Biochemist: The target is an alpha/beta fold hydrolase from Streptomyces: MHATTGSLTAPDGIHLAYRDHAPGQESAARTLLLLHGLAGHLGEWDELLPPLLAQGHRVVTYDARGHGASTGRPADMSRAACVRDTVTVIRELGLDAHGQAPLTLVGQSLGGHTAFLAAAAHPELVHTLILIEAGPGVPA

The starting nanobody, numbered sequentially along its chain, is: QLQLVESGGGLVQAGGSLRLSCTASGSTKFMGWFRQGPGKEREFVAYIVWSSVGPYYADSVKGRFTISRDNAKNTLYLQMNSLKSEDTAVYYCAATTPSITFYVVWGKGTRVTVSS

Predicted starting complex, target first:
Amino acid sequence: MHATTGSLTAPDGIHLAYRDHAPGQESAARTLLLLHGLAGHLGEWDELLPPLLAQGHRVVTYDARGHGASTGRPADMSRAACVRDTVTVIRELGLDAHGQAPLTLVGQSLGGHTAFLAAAAHPELVHTLILIEAGPGVPA
Amino acid sequence: QLQLVESGGGLVQAGGSLRLSCTASGSTKFMGWFRQGPGKEREFVAYIVWSSVGPYYADSVKGRFTISRDNAKNTLYLQMNSLKSEDTAVYYCAATTPSITFYVVWGKGTRVTVSS
């Protein structure tokens, strides 16, 4: 397992804290980008990481704007800004790169809203959505 | 396979109204309207989530547009009032199925032109 922790800068200057779990030297079976819900943080995925990595997936998590180790008080908390953040993470970490396994967005609660909006606005970047049920913005 | 069919686009004068419809061939979980204006990136307009809090709107349309759904007909509506020239775009319907694994399905779009 090769894990990288870092920060990306969004176009509006806010910082996005992330972790990137790559499957060693072999190609990833799938690439998963995990989007947490309201009041969450990237650590909420920790119990899911071992089985996903054991299946050979590349797994990327990040703290949404206003959450966790990302910029805590951004001027813009709109849905559009959250979508731009997701696109920034995808492009800066090469999750859309030629030859990569198809990108799956996994969204929980409000993260599911961001995943839907990102996939719909950028169909060239996102192949599949998985919705993990929780909270008021996501059907059971 | 889920399919979406939009209708209701047309030419309208600024200040006018139009109502767009999007009929789905089956049940959906997320469903919403997106638009792409001339030379612009596609942006969300409004969306709903089945049995959830909402609806949700882009800031540029709040107070002017209303999204609603007729569950019996699997049809999503976008009522557009107080239209402005910047609302000129191709409007697309997008949705996901209610299953755990989702794919975004797109309609072919319906054109709205707002003349000043």

Structural biologist: All the structures and binding outcomes here are computed predictions, not measurements.

Biochemist: What does Phe30→Tyr do for the binder?

Structural biologist: It is predicted to be helpful, and this mutant becomes the current lead. Either ring lies against the target's helical Gly112, His113 and Phe116 and its strand residue Leu131. Elsewhere, binder Trp106 gains contact with target Pro123. Tyrosine preserves the aromatic fit, though the contacts don't show why its hydroxyl helps.

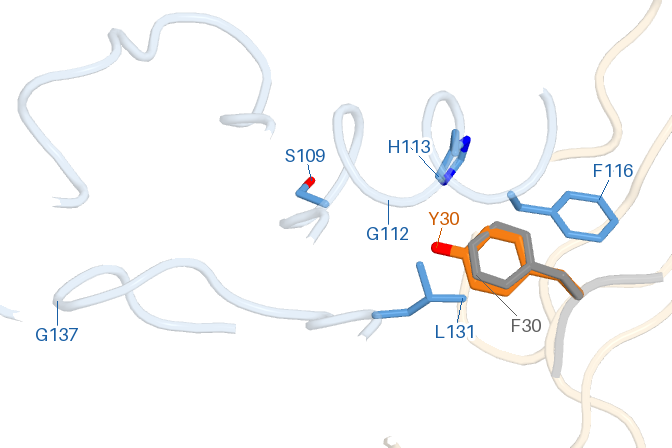
Phe30→Tyr, with the old side chain gray, the new one orange, and target residues including Gly112, His113, Phe116 and Leu131 blue. In every panel, a dashed line is a polar contact in that particular model; the text follows the consensus of the predictions, so the two can differ.

Biochemist: And Val49→Thr?

Structural biologist: The prediction is that it is harmful, so valine stays. Both side chains touch target His113 and are similar in shape. Threonine replaces a methyl with a hydroxyl, which may be shielded from water there without finding a hydrogen-bond partner.

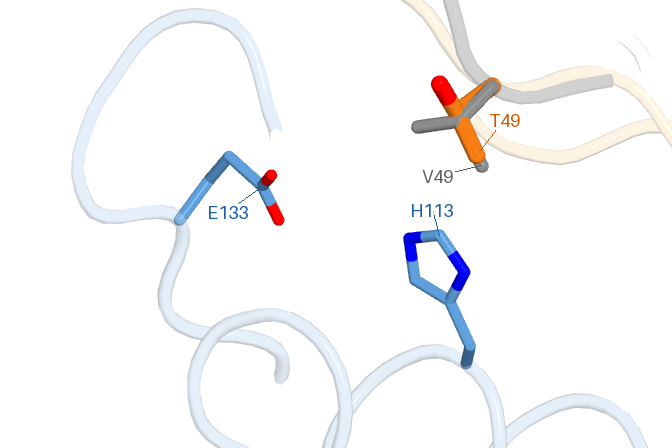
Val49→Thr beside target His113 and Glu133.

Biochemist: How does Lys29→Arg fare?

Structural biologist: It is predicted to be harmless, but brings no gain and isn't kept. Lysine forms a salt bridge with Glu133 in a target loop, whereas arginine hydrogen-bonds to the backbone of target Leu131. One polar interaction seems to compensate for the other.

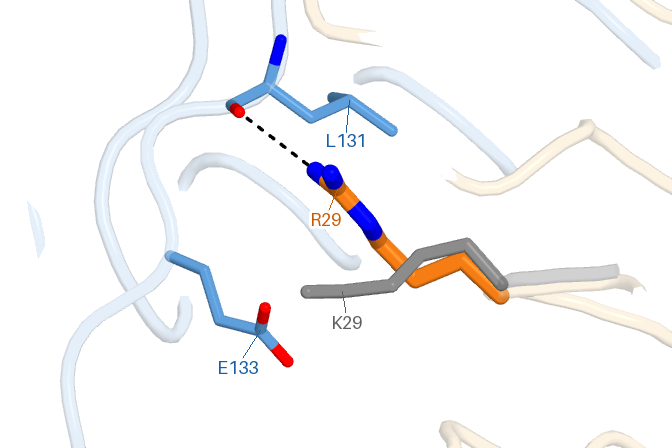
Lys29→Arg with target Leu131 and Glu133.

Biochemist: What about Val104→Ala?

Structural biologist: That also comes out harmless, and the current lead is unchanged. Valine rests on Ala119 and Ala120 of the target helix, while the shorter alanine makes no lasting contact. Those small hydrophobic contacts appear dispensable.

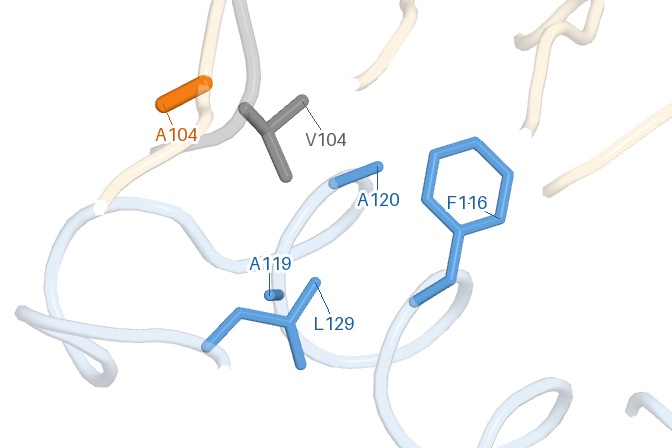
Val104→Ala near target Phe116, Ala119, Ala120 and Leu129.

Biochemist: What happens with Ala94→Leu?

Structural biologist: This edit is predicted to be very harmful and is dropped. Alanine only grazes target Phe116 and Ala120, and with leucine the binder has no reliable placement. There may be too little room for a larger side chain under that helix.

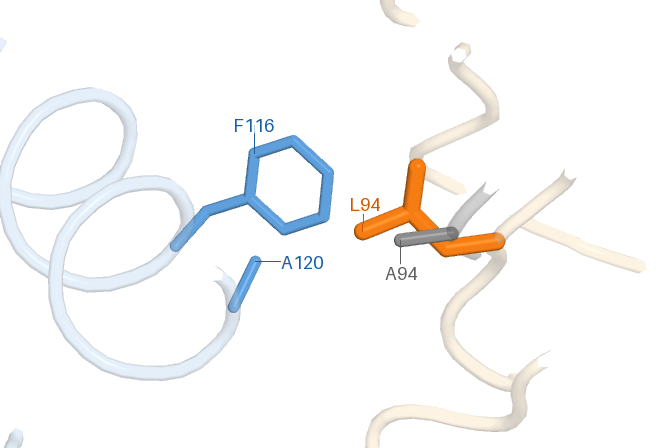
Ala94→Leu with target Phe116 and Ala120.

Biochemist: And Val104→Ile?

Structural biologist: It is predicted to be harmful, so valine remains. Isoleucine retains target Ala119 and Ala120 and also reaches Phe116 and Leu129, but binder Trp106 loses target Pro123. Since alanine is tolerated here, the extra bulk may be nudging its neighbours out of place. More contacts need not mean a better fit.

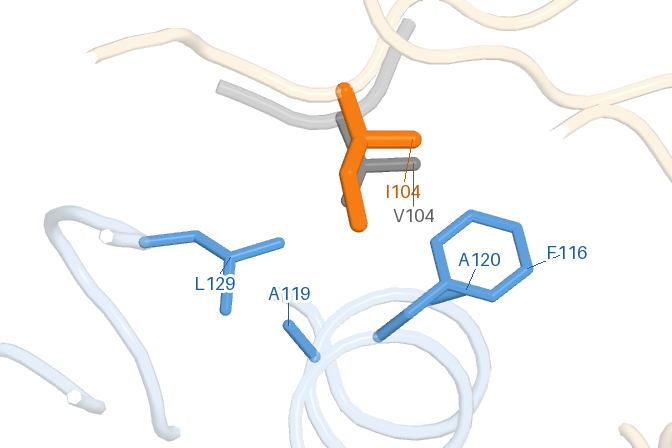
Val104→Ile among target Phe116, Ala119, Ala120 and Leu129.

Biochemist: How about Tyr30→Asn + Ser51→His?

Structural biologist: Together they are predicted to be severely harmful, and neither is kept. In the current lead, the tyrosine spans the target's helix and strand, and the serine hydrogen-bonds to target Glu133. The mutant cannot be positioned with confidence. Losing the ring or crowding the serine's site could each be responsible.

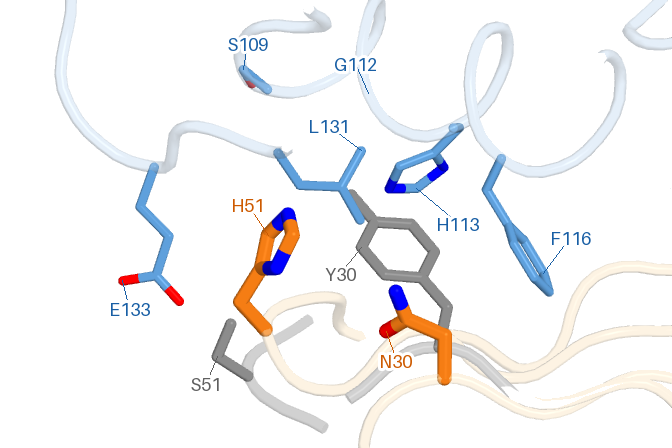
Tyr30→Asn + Ser51→His near target Gly112, His113, Phe116, Leu131 and Glu133.

Biochemist: What does Thr96→Ser do?

Structural biologist: The predictions mark it as harmful, so threonine stays. Both residues touch target Phe116, and the mutant even adds a hydrogen bond from binder Tyr30 to the backbone of target His113. The contacts don't explain the decline, although threonine's methyl may fill the space beside Phe116 better.

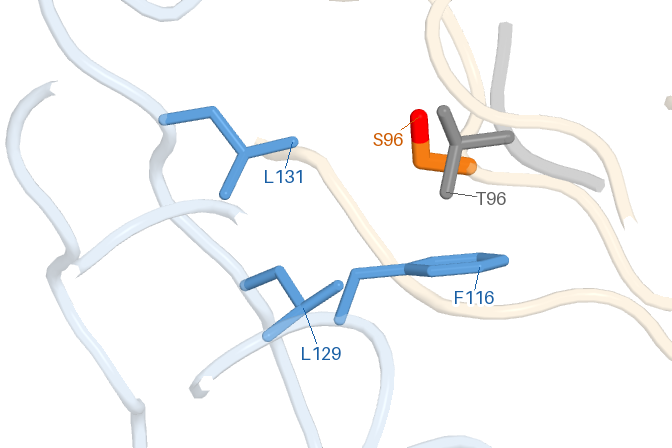
Thr96→Ser with target Phe116, Leu129 and Leu131.

Biochemist: And Tyr103→Pro?

Structural biologist: Proline is predicted to be harmful and is set aside. Tyrosine leans on target Thr128, while the mutant's binding arrangement is uncertain. Next door, binder Phe102 pairs its backbone with target Leu129. Proline restricts the backbone and lacks an amide hydrogen, so it plausibly disturbs this paired stretch.

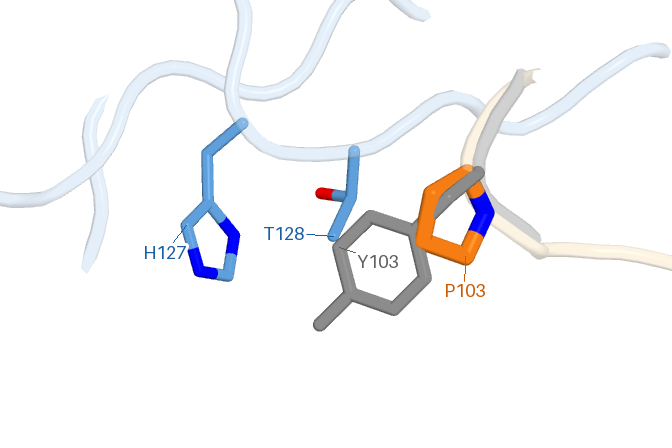
Tyr103→Pro laid onto the earlier design's pose, beside target His127 and Thr128.

Biochemist: What comes of Tyr47→Ile + Tyr56→Ala?

Structural biologist: The pair is predicted to be very harmful, so both tyrosines stay. Binder Tyr47 hydrogen-bonds to target Arg79 and His113 and lies against His113 and Leu117, while binder Tyr56 touches Arg79 and His113. Their replacements offer neither rings nor hydroxyls, and no dependable complex emerges. The effects of the two edits can't be separated.

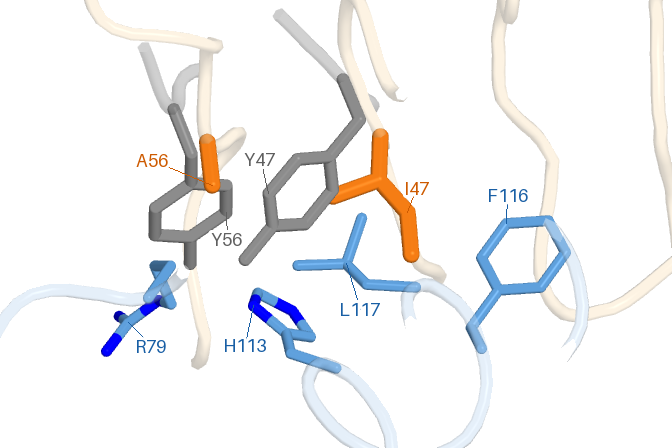
Tyr47→Ile + Tyr56→Ala with target Arg79, His113, Phe116 and Leu117.

Biochemist: How does Tyr30→Ala compare?

Structural biologist: It is strongly harmful in the predictions and is discarded. A methyl can hardly cover target Gly112, His113, Phe116 and Leu131 as tyrosine does, and the binder no longer settles into a clear position. This single edit suggests that the ring is a major anchor.

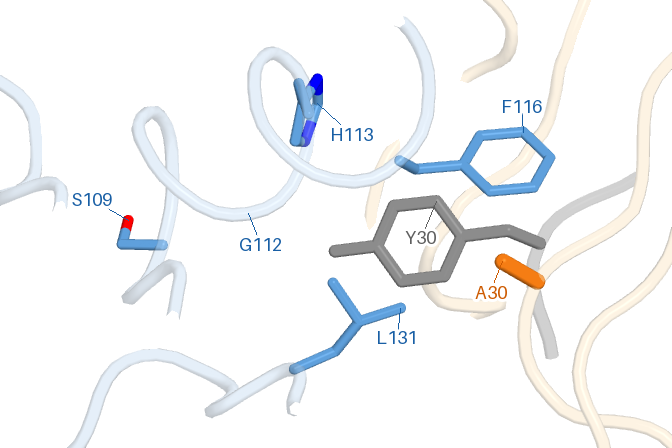
Tyr30→Ala facing target Gly112, His113, Phe116 and Leu131.

Biochemist: What about Phe102→Thr?

Structural biologist: It is predicted to be very helpful, and the mutant takes over as the current lead. Threonine keeps the backbone hydrogen bond to target Leu129 and the contact with Leu131, though here it loses phenylalanine's packing against Leu129. Binder Ile100 regains a backbone hydrogen bond with target Leu131, also seen in the starting design. Threonine is small and favors extended backbones, so it may let the two strands pair more closely.

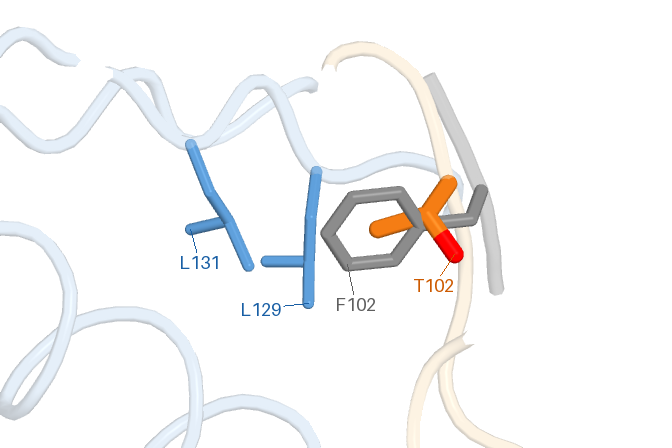
Phe102→Thr alongside target Leu129 and Leu131.

Biochemist: And Tyr30→Phe + Trp50→Val?

Structural biologist: That combination is predicted to be harmless, with no advantage, so it isn't carried forward. Phenylalanine covers the same four target residues as tyrosine. Neither tryptophan nor valine at binder position 50 touches the target consistently, which may be why so large a change in size is tolerated.

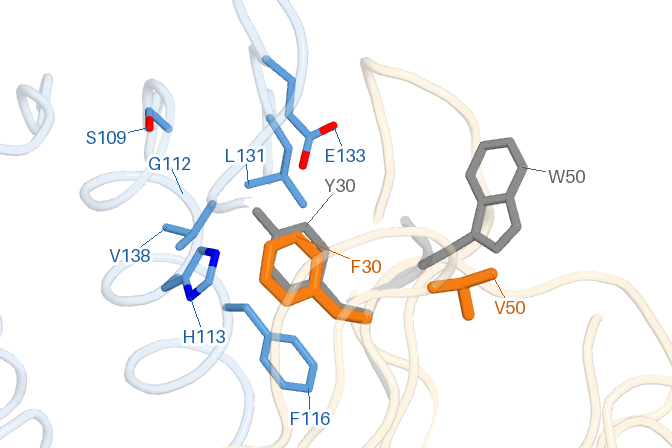
Tyr30→Phe + Trp50→Val with target residues including His113, Phe116, Leu131 and Glu133.

Biochemist: What is the result of Val53→Gly + Tyr103→Gln?

Structural biologist: The mutant is predicted to be helpful, and both edits enter the current lead. Tyrosine only brushes target His127, whereas glutamine hydrogen-bonds to that loop residue's backbone. Binder position 53 has no persistent contact either way. Meanwhile, binder Tyr47 gains packing against target Arg79, and binder Val49 loses target His113. The new hydrogen bond is a plausible contributor, but neither edit is tested alone.

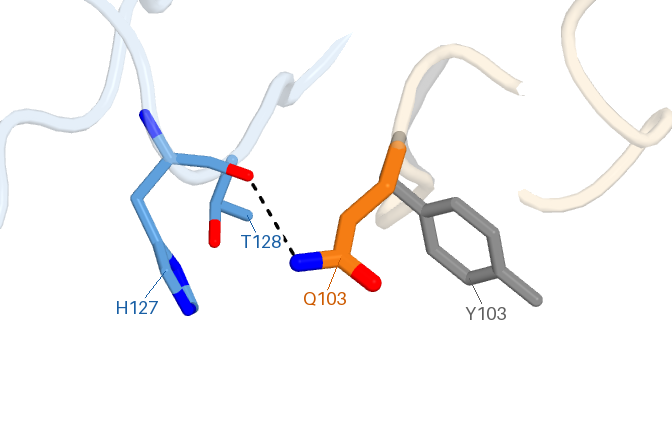
Tyr103→Gln beside target His127 and Thr128.

Biochemist: How does Tyr30→Phe do by itself?

Structural biologist: It looks harmless in the predictions, and tyrosine is retained. Phenylalanine keeps target His113, Phe116 and Leu131, but gives up Gly112 and the hydrogen bond tyrosine now makes to the His113 backbone. A salt bridge also appears between binder Glu41 and target Arg91. The hydroxyl's earlier benefit seems to depend on the surrounding sequence.

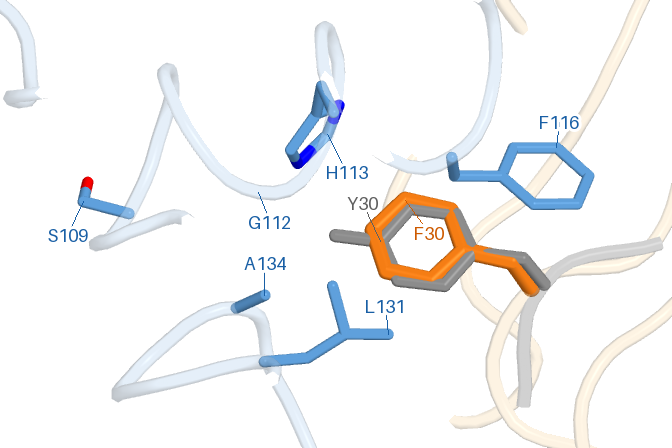
Tyr30→Phe near target Gly112, His113, Phe116 and Leu131.

Biochemist: And Lys29→Arg in this background?

Structural biologist: Again it is predicted to be harmless, and lysine stays. Arginine trades the salt bridge with target Glu133 for contact with Leu131 and a hydrogen bond to its backbone, apparently an even exchange.

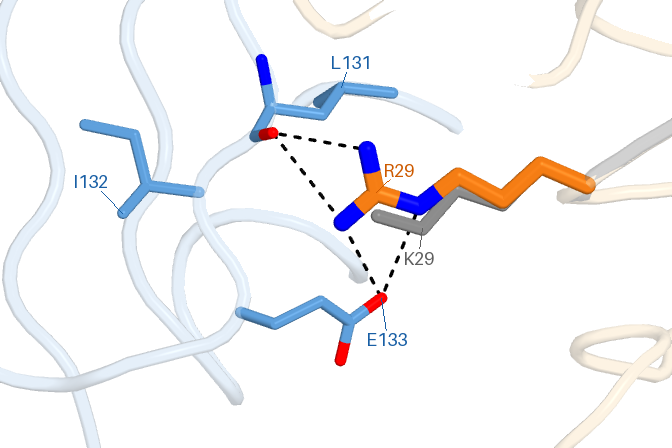
Lys29→Arg with target Leu131, Ile132 and Glu133.

Biochemist: Which design is best overall?

Structural biologist: The one carrying Phe30→Tyr + Val53→Gly + Phe102→Thr + Tyr103→Gln, which is predicted to bind far better than the start, with a confidently modelled interface: QLQLVESGGGLVQAGGSLRLSCTASGSTKYMGWFRQGPGKEREFVAYIVWSSGGPYYADSVKGRFTISRDNAKNTLYLQMNSLKSEDTAVYYCAATTPSITTQVVWGKGTRVTVSS

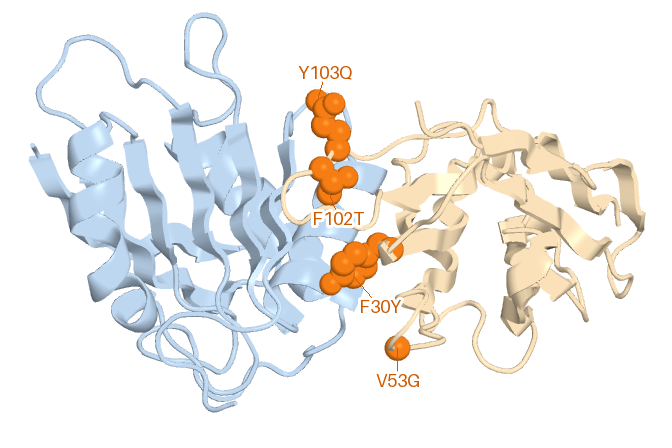
The final complex, with the target pale blue, the binder pale orange and side chains that differ from the start as orange spheres.

Biochemist: So what does this target want from a binder?

Structural biologist: The predictions favor aromatic cover for its helices. Binder position 30 wants tyrosine or phenylalanine against target His113, Phe116 and Leu131. Binder Phe34 and Phe44 flank target Leu117, and binder Trp106 meets target Ala120 and Pro123, though those three binder residues go unvaried. Binder Tyr47 and Tyr56, tested only together, engage target Arg79 and His113.

Along the target's strand, the predictions favor backbone pairing from binder Ile100 and Thr102 to Leu131 and Leu129, with threonine much preferred to phenylalanine at 102. Glutamine at binder position 103, introduced with glycine at 53, adds a hydrogen bond nearby. Elsewhere on the binder, valine is preferred to threonine at 49 and threonine to serine at 96, while 29 accepts lysine or arginine.

The changes predicted to be worth avoiding are leucine's bulk at 94, isoleucine's at 104, proline at 103, and removal of the ring at 30 or the tyrosine pair at 47 and 56.